Side-chain replacements in a minibinder for a gamma-butyrobetaine hydroxylase-like domain

The starting design is a helical minibinder of 87 residues, modelled against a gamma-butyrobetaine hydroxylase-like N-terminal domain-containing protein from Planctomycetota. All structures and binding effects described here are computed, and none has been measured.

Target sequence: MIPQPTELKLLNPDTLQIAWNDGLVGRITIRELRENCPCANCIEKRSKPEPIALLPILKAEETQPLRITKMDPQGRYAYAIDFSDGHNTGLFTLDLLRELGEVVGDEGIGE

Starting design: SGLSPEEIEERAKKIMADLEEIAEEYKKKPDPKWVDKQVEEKVKGASAEVIEATIDFVYERFKDDKKVRHRLLYQLAQVLAEKKANN

Structure prediction before any mutation:
Amino acid sequence: MIPQPTELKLLNPDTLQIAWNDGLVGRITIRELRENCPCANCIEKRSKPEPIALLPILKAEETQPLRITKMDPQGRYAYAIDFSDGHNTGLFTLDLLRELGEVVGDEGIGE
Amino acid sequence: SGLSPEEIEERAKKIMADLEEIAEEYKKKPDPKWVDKQVEEKVKGASAEVIEATIDFVYERFKDDKKVRHRLLYQLAQVLAEKKANN
């Protein structure tokens, strides 16, 4: 059975923390979420080297700090996540969110 | 839906046989767009309940192959979300 989140919270504007029902806690930056979006276009872009361009052409949404603008659960299997750069095709399965998370416990538990 | 739990499981297992073949092809030639089309074709006629059961089977079957698991789960979840949006 796919592990389920028990808490999702923004530690700060750049970091999402997810606690899971088996006790694991993971942290993901908003940039990491965006760069690991599983939609076909994002996967295709990651598999191709970008040409060396002098400056990318940016839409108005892309000149702002990257933020989550919407995060809706989709059943017990995924979250639909919209980003402030206008990207709104991100369906992140719980499986992917768990794998992207940097496990808290290597440095975050009372030393 | 009218399907019994046993009928849901039976149909999900038939889909799993197709997903096994898709997974083998994906390992030989990683092409996410091709995989997405193949998965969609195999499940487009299935009920939401059958797709949900298939998701659970995929998670357990491909527990040790995260590349295959992530891609199959993504597309199954995508199809499921589209079906619920149309209700």
């Amino acid at each position: 059975m796919i592990p389920q989140p028990t808490e999702l919270k923004l530690l700060n504007p750049d970091t999402l923390q997810i606690a899971w029902n088996d006790g694991l806690v993971g942290r993901i930056t908003i940039r990491e979420l965006r760069e690991n979006c599983p939609c076909a276009n994002c996967i295709e872009k990651r598999s191709k080297p970008e040409p060396i361009a002098l400056l990318p052409i940016l839409k108005a949404e892309e000149t702002q700090p990257l933020r989550i603008t919407k995060m809706d659960p989709q059943g017990r299997y995924a979250y639909a996540i919209d980003f402030s750069d206008g990207h709104n095709t991100g369906l992140f399965t719980l499986d992917l969110l768990r794998e992207l998370g940097e496990v808290v416990g290597d440095e975050g538990i009372g030393e | 839906s009218g399907l019994s739990p046993e009928e849901i499981e039976e149909r999900a297992k038939k889909i799993m046989a197709d997903l096994e073949e898709i997974a083998e092809e994906y390992k030989k030639k990683p092409d996410p767009k091709w995989v997405d089309k193949q998965v969609e074709e195999k499940v487009k006629g299935a009920s939401a309940e059958v797709i949900e059961a298939t998701i659970d089977f995929v998670y357990e079957r491909f527990k040790d192959d995260k590349k295959v698991r992530h891609r199959l789960l993504y597309q199954l979840a995508q199809v499921l979300a589209e079906k619920k949006a149309n209700n």

The binder meets the target with helices 2, 3 and 4. Helix 2 touches the target helix that carries Ala40, Ile43 and Glu44. Helix 3 lies against the target's N-terminus and its Tyr77, which sits on a strand. Helix 4 runs across the target's Asp95 and Glu99, the loop residues Pro38 and Cys39, and the strand residues Leu91 and Tyr77.

Each design below makes one replacement in the working design, meaning the best so far, and is compared with it. At first, the working design is the starting one.

Design 1. What happens with isoleucine in place of Arg69, in the binder's helix 4? Result: The design comes out far behind in the prediction. Arg69 lies against the target's Asp95 and forms salt bridges with Asp95 and Glu99. With isoleucine, the binder has no reliably modelled position on the target. A short, uncharged side chain probably leaves this acidic patch without a partner it needs.

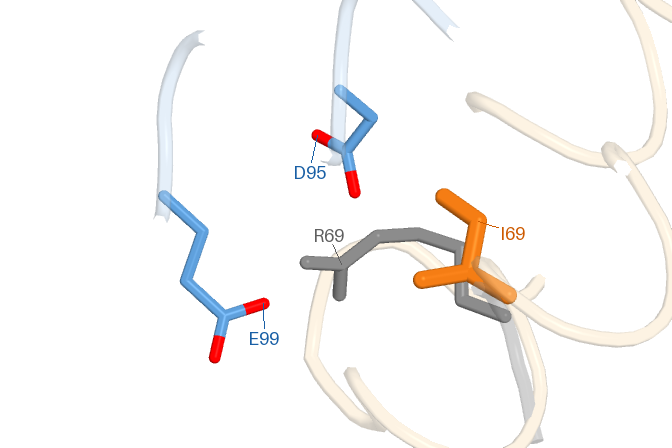
Isoleucine (orange) in place of the binder's Arg69 (gray), with the target's Asp95 and Glu99 in blue. These views use one predicted model apiece and draw its polar contacts as dashes; only those that persist from model to model count as bonds in the text.

Design 2. How does histidine fare in place of Arg71, also in helix 4? Result: The prediction puts it far behind. Arg71 donates a hydrogen bond to the backbone of the target's Pro38, whereas histidine keeps no consistent contact with the target. The shorter side chain presumably cannot reach the loop from here.

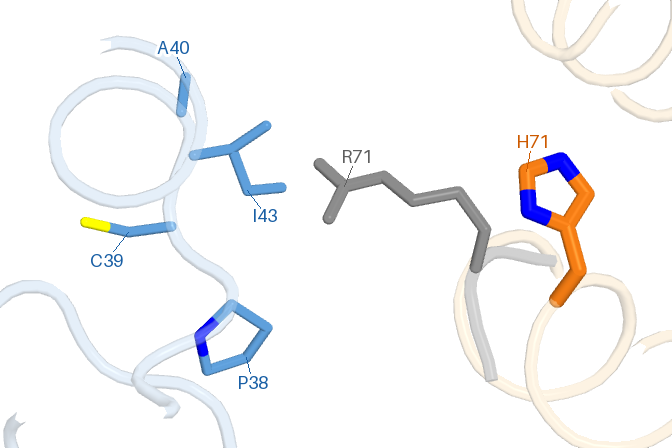
Histidine in place of the binder's Arg71, with the target's Pro38, Cys39, Ala40 and Ile43.

Design 3. What is the effect of histidine in place of Tyr74, in helix 4? Result: The two designs come out about level in the prediction. Tyrosine rests on the target's Pro38 and Cys39. Histidine stays on Pro38 and adds a hydrogen bond to its backbone, but leaves Cys39, while the binder's Tyr59 loses touch with the target's Asp95. The new bond may offset the lost packing. Tyr74 is kept.

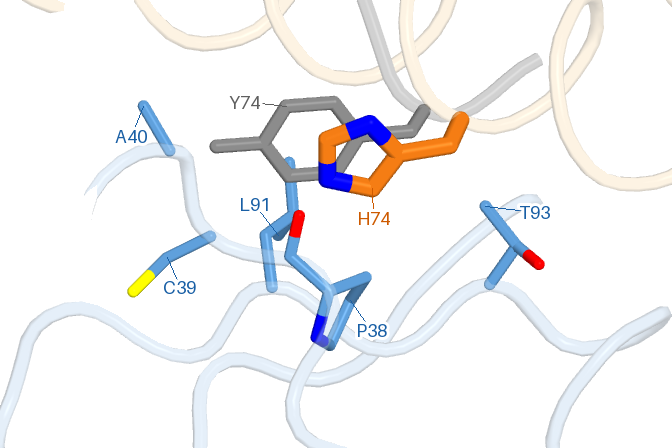
Histidine in place of the binder's Tyr74, with the target's Pro38, Cys39, Ala40, Leu91 and Thr93.

Design 4. How does the binder do with glutamine in place of Arg69? Result: It falls far behind in the prediction. Arginine's salt bridges to the target's Asp95 and Glu99 give way to a complex too uncertain to interpret. Glutamine can form hydrogen bonds but carries no charge, which suggests that polarity alone is not enough here.

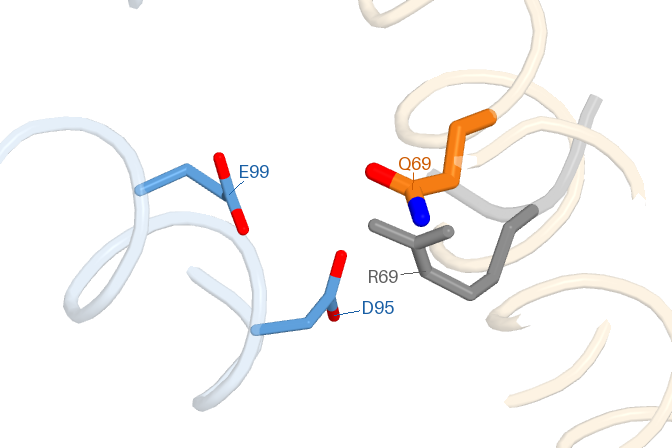
Glutamine in place of the binder's Arg69, with the target's Asp95 and Glu99.

Design 5. What follows from aspartate in place of Glu52, in the binder's helix 3? Result: This design comes out behind in the prediction. Glutamate lies against the target's Tyr77. Aspartate keeps that contact and adds a hydrogen bond to Tyr77 and a salt bridge to the target's Arg76. These gains do not explain the setback, and they show that extra contacts need not mean better predicted binding.

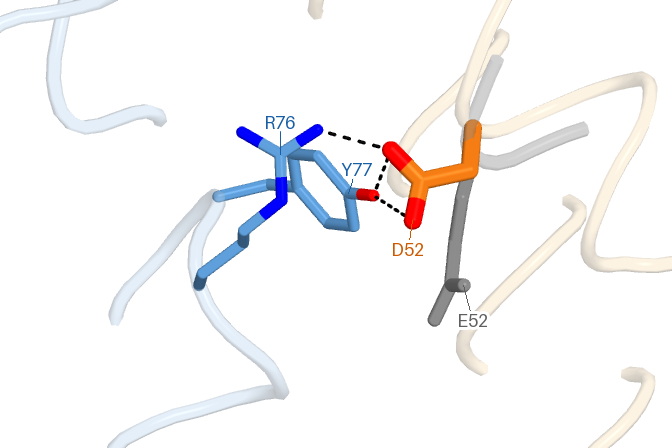
Aspartate in place of the binder's Glu52, with the target's Arg76 and Tyr77.

Design 6. Where does lysine in place of Arg69 leave the design? Result: It ends up behind in the prediction, by a plain margin. Lysine retains the salt bridge to the target's Asp95, but loses the packing against it and the bridge to Glu99. Positive charge seems to hold the binder in position, while arginine's longer reach and broad guanidinium group may be needed to span the acidic patch.

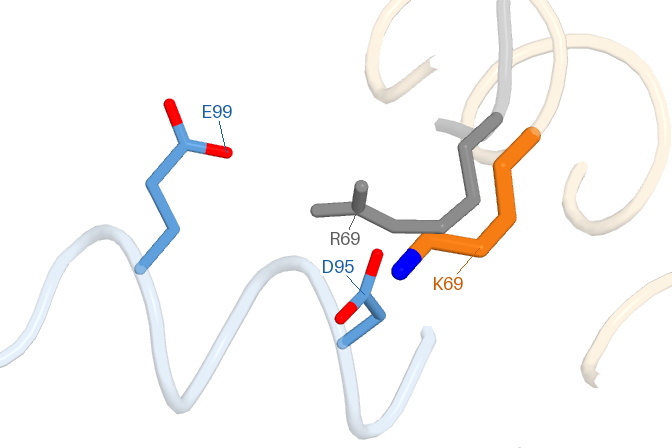
Lysine in place of the binder's Arg69, with the target's Asp95 and Glu99.

Design 7. What does lysine do in place of Glu52? Result: In the prediction, the design lands far behind. Like glutamate, lysine touches the target's Tyr77. Elsewhere, though, the binder's Pro32 comes away from the target's Ile43, and its Tyr59 from Asp95. A positive charge near the target's Arg76 may be repelled and shift the binder, although that would not account for the aspartate result.

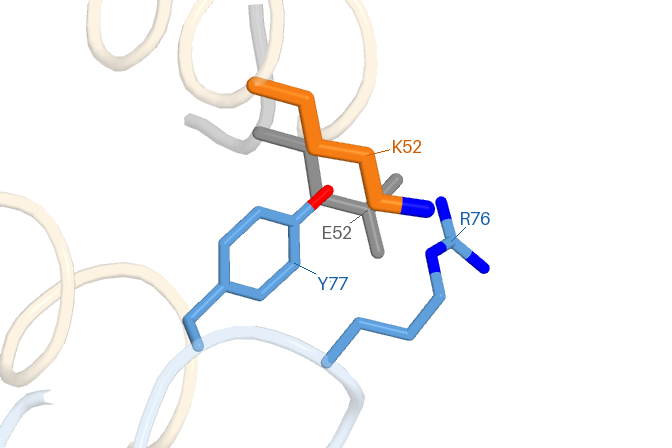
Lysine in place of the binder's Glu52, with the target's Arg76 and Tyr77.

Design 8. How does tryptophan compare in place of Arg69? Result: It comes out far behind in the prediction. Where arginine pairs with the target's Asp95 and Glu99, tryptophan yields no dependable arrangement of the complex. Isoleucine, glutamine and tryptophan differ widely in size and shape, so their shared lack of positive charge is the likeliest cause. Arg69 stays.

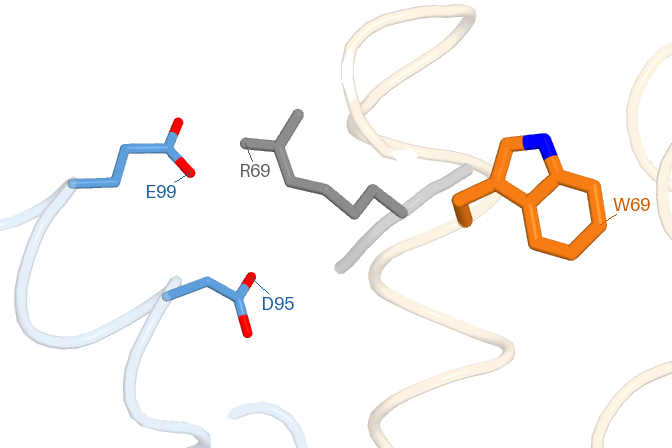
Tryptophan in place of the binder's Arg69, with the target's Asp95 and Glu99.

Design 9. What happens with arginine in place of Leu73, in helix 4? Result: The design comes out ahead in the prediction. Leucine only rests against the target's Asp95, whereas arginine also forms a salt bridge with it. The binder's His70 gains a hydrogen bond to the target's Glu99, and its Ala77 settles against the target's Tyr77. Some packing is lost: the binder's Glu52, Tyr59 and Arg69 no longer lie against Tyr77, Pro3 and Asp95, respectively. Arginine's long chain and flat, hydrogen-bonding tip probably fit this carboxylate better than leucine does. Arg73 joins the working design.

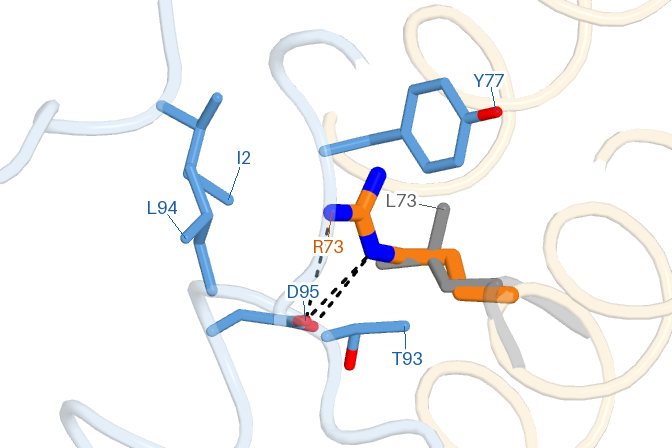
Arginine in place of the binder's Leu73, with the target's Ile2, Tyr77, Thr93, Leu94 and Asp95.

Design 10. How does methionine fare in place of Ile55, in helix 3? Result: The prediction places it ahead. Both side chains lie against the target's Tyr77, and the only other change is that the binder's His70 loses its hydrogen bond to Asp95. The contacts alone do not explain the gain, though flexible, sulfur-containing methionine may fit the aromatic ring better than branched isoleucine. The working design now carries Met55 and Arg73.

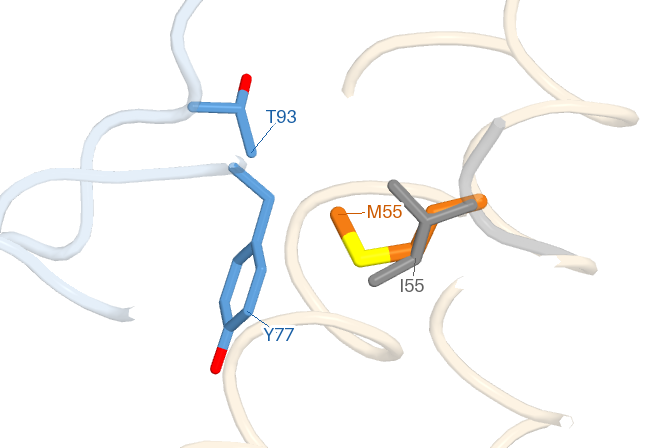
Methionine in place of the binder's Ile55, with the target's Tyr77 and Thr93.

Design 11. What is the effect of isoleucine in place of Ala48, in helix 3? Result: The design comes out roughly even in the prediction. Neither residue makes lasting contact with the target, so the added hydrophobic bulk apparently has nothing there to cover. Ala48 is retained.

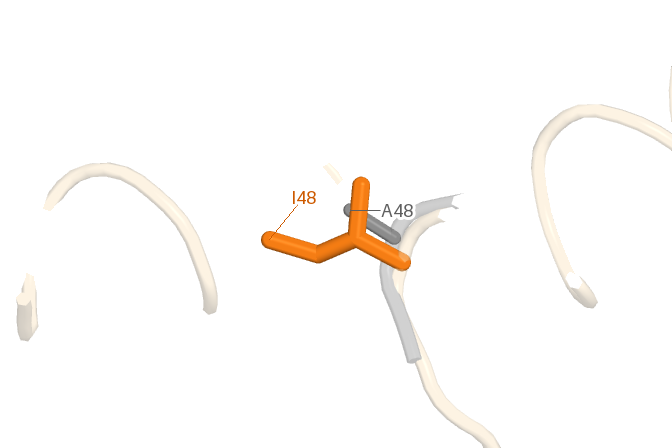
Isoleucine in place of the binder's Ala48, with no target residue near enough to draw.

Design 12. What follows from aspartate in place of Glu49, in helix 3? Result: Predicted binding is essentially unchanged. The replacement shortens an acidic side chain that is outside the interface both before and after, which probably explains the lack of effect. The working design keeps Glu49.

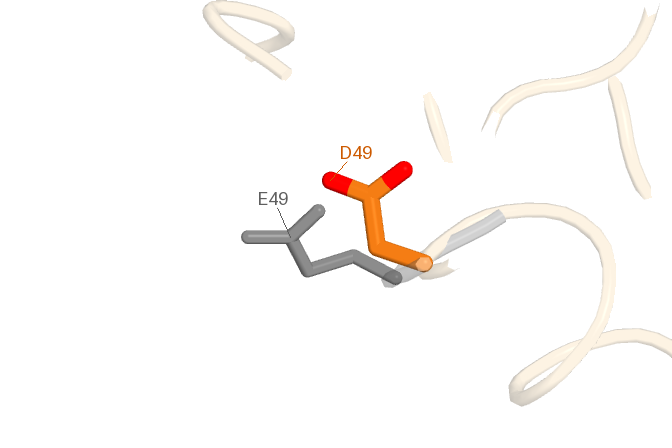
Aspartate in place of the binder's Glu49, with no target residue close enough to show.

Design 13. How does the binder do with lysine in place of Glu21, in helix 1? Result: It finishes about level in the prediction. The charge is reversed, but neither side chain engages the target, so this position seems too remote to matter. Glu21 remains.

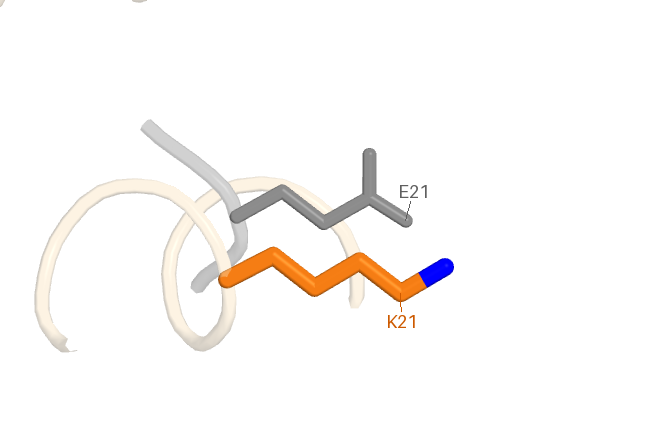
Lysine in place of the binder's Glu21, with no target residue in range of the close-up.

Design 14. What does valine do in place of Gln78, in the binder's helix 4? Result: The design is neither ahead nor behind in the prediction. Glutamine and valine each lie against the target's Leu91. That contact probably needs only some nonpolar surface, which either side chain can supply. The replacement is not carried forward.

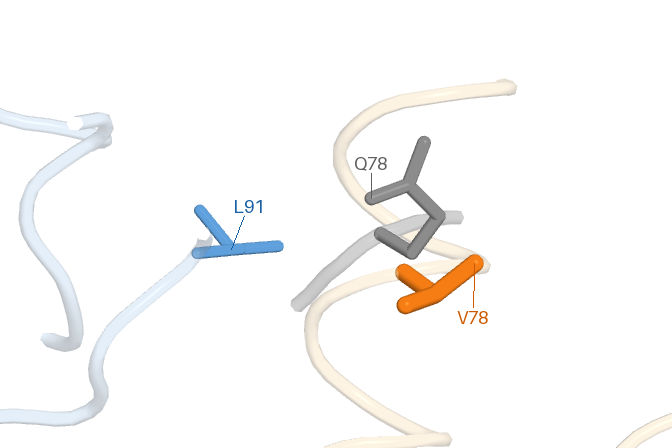
Valine in place of the binder's Gln78, with the target's Leu91.

Design 15. Where does lysine in place of Glu6, in helix 1, leave the design? Result: It stands about where it did in the prediction. Neither residue holds a contact with the target. As at position 21, reversing a charge away from the interface appears to matter little, and Glu6 is kept.

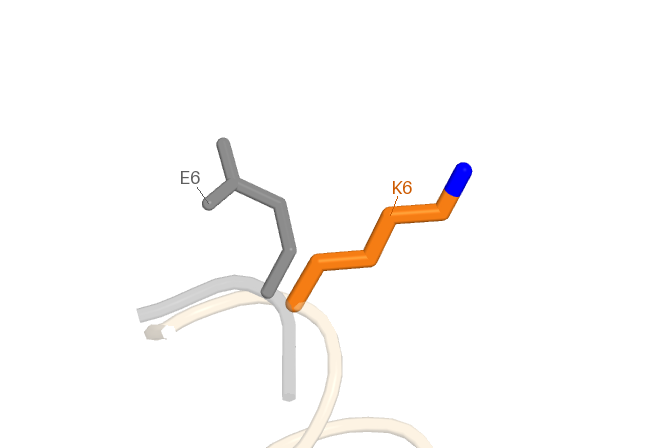
Lysine in place of the binder's Glu6, with no target residue near enough to appear.

Design 16. How does lysine compare in place of Arg73, in helix 4? Result: It comes out far behind in the prediction. Both residues lie against the target's Asp95 and form a salt bridge with it, so the contacts do not explain the gap. Arginine's guanidinium group may offer a hydrogen-bond geometry and a flat surface that lysine's amine cannot match. Arg73 stays.

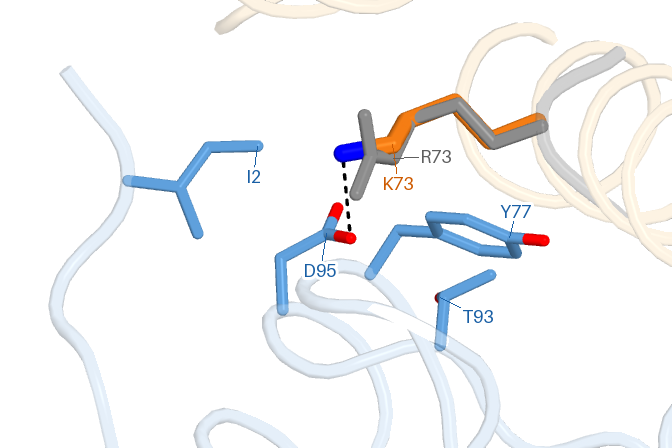
Lysine in place of the binder's Arg73, with the target's Ile2, Tyr77, Thr93 and Asp95.

Design 17. What happens with glutamate in place of the binder's Ala77, in helix 4? Result: The prediction leaves this design far behind. Alanine nestles against the target's Tyr77 and Leu91, while glutamate keeps Leu91 but trades Tyr77 for the target's Ala78. The surroundings rearrange too. The binder's Glu52 takes over from its Asp56 in a salt bridge with the target's Arg76. The binder's Lys66 forms a salt bridge with the target's Glu99 as His70 loses its hydrogen bond there, and the binder's Ala81 meets the target's Gln74. A larger, charged side chain probably fits poorly in this snug, largely nonpolar spot. Ala77 is retained.

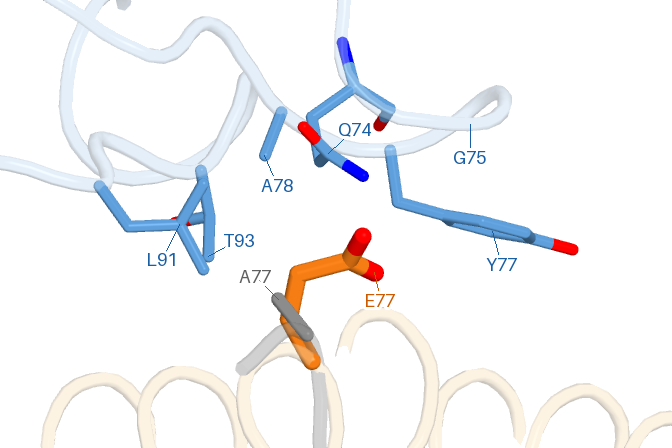
Glutamate in place of the binder's Ala77, with the target's Gln74, Gly75, Tyr77, Ala78, Leu91 and Thr93.

Design 18. What is the effect of tyrosine in place of Lys33, in the binder's helix 2? Result: The designs come out about even in the prediction. Both residues lie against the target's Ala40 and Glu44 and form a hydrogen bond with Asn41, but only lysine makes a salt bridge to Glu44. That bridge may contribute little, or the aromatic ring may make up for it. Lys33 remains.

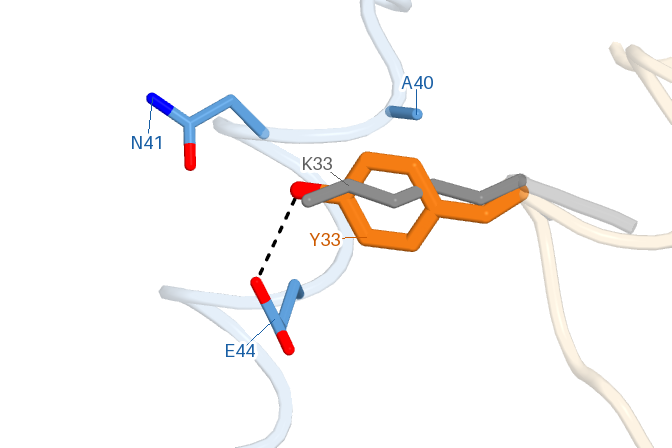
Tyrosine in place of the binder's Lys33, with the target's Ala40, Asn41 and Glu44.

The best design overall is Design 10, with arginine in place of Leu73 and methionine in place of Ile55. It comes out far ahead of the starting design in the prediction, and its interface is modelled with confidence.

Final design: SGLSPEEIEERAKKIMADLEEIAEEYKKKPDPKWVDKQVEEKVKGASAEVIEATMDFVYERFKDDKKVRHRLRYQLAQVLAEKKANN

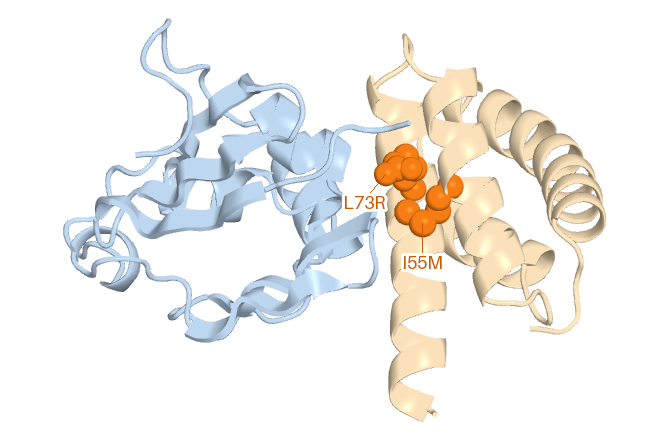
The whole final complex, with the target in pale blue, the binder in pale orange and the replaced side chains, Met55 and Arg73, as orange spheres.

What does this target want from a binder? The predictions favor arginines on helix 4: at position 69 to pair with the target's Asp95 and Glu99, at 73 to engage Asp95, and at 71 to reach the backbone of Pro38. Around the target's Tyr77 and Leu91, they favor close nonpolar packing, with methionine at binder position 55 and a small alanine at 77.

Other binder positions allow some choice. Tyrosine or histidine serves at 74, glutamine or valine at 78, and lysine or tyrosine at 33. The replacements tried outside the interface, at 6, 21, 48 and 49, make little predicted difference.

The predictions argue against uncharged residues at binder position 69, histidine at 71, glutamate at 77, and exchanging Glu52 for aspartate or, especially, lysine. They also argue against treating lysine as a stand-in for arginine at 69 or 73, even where a salt bridge survives.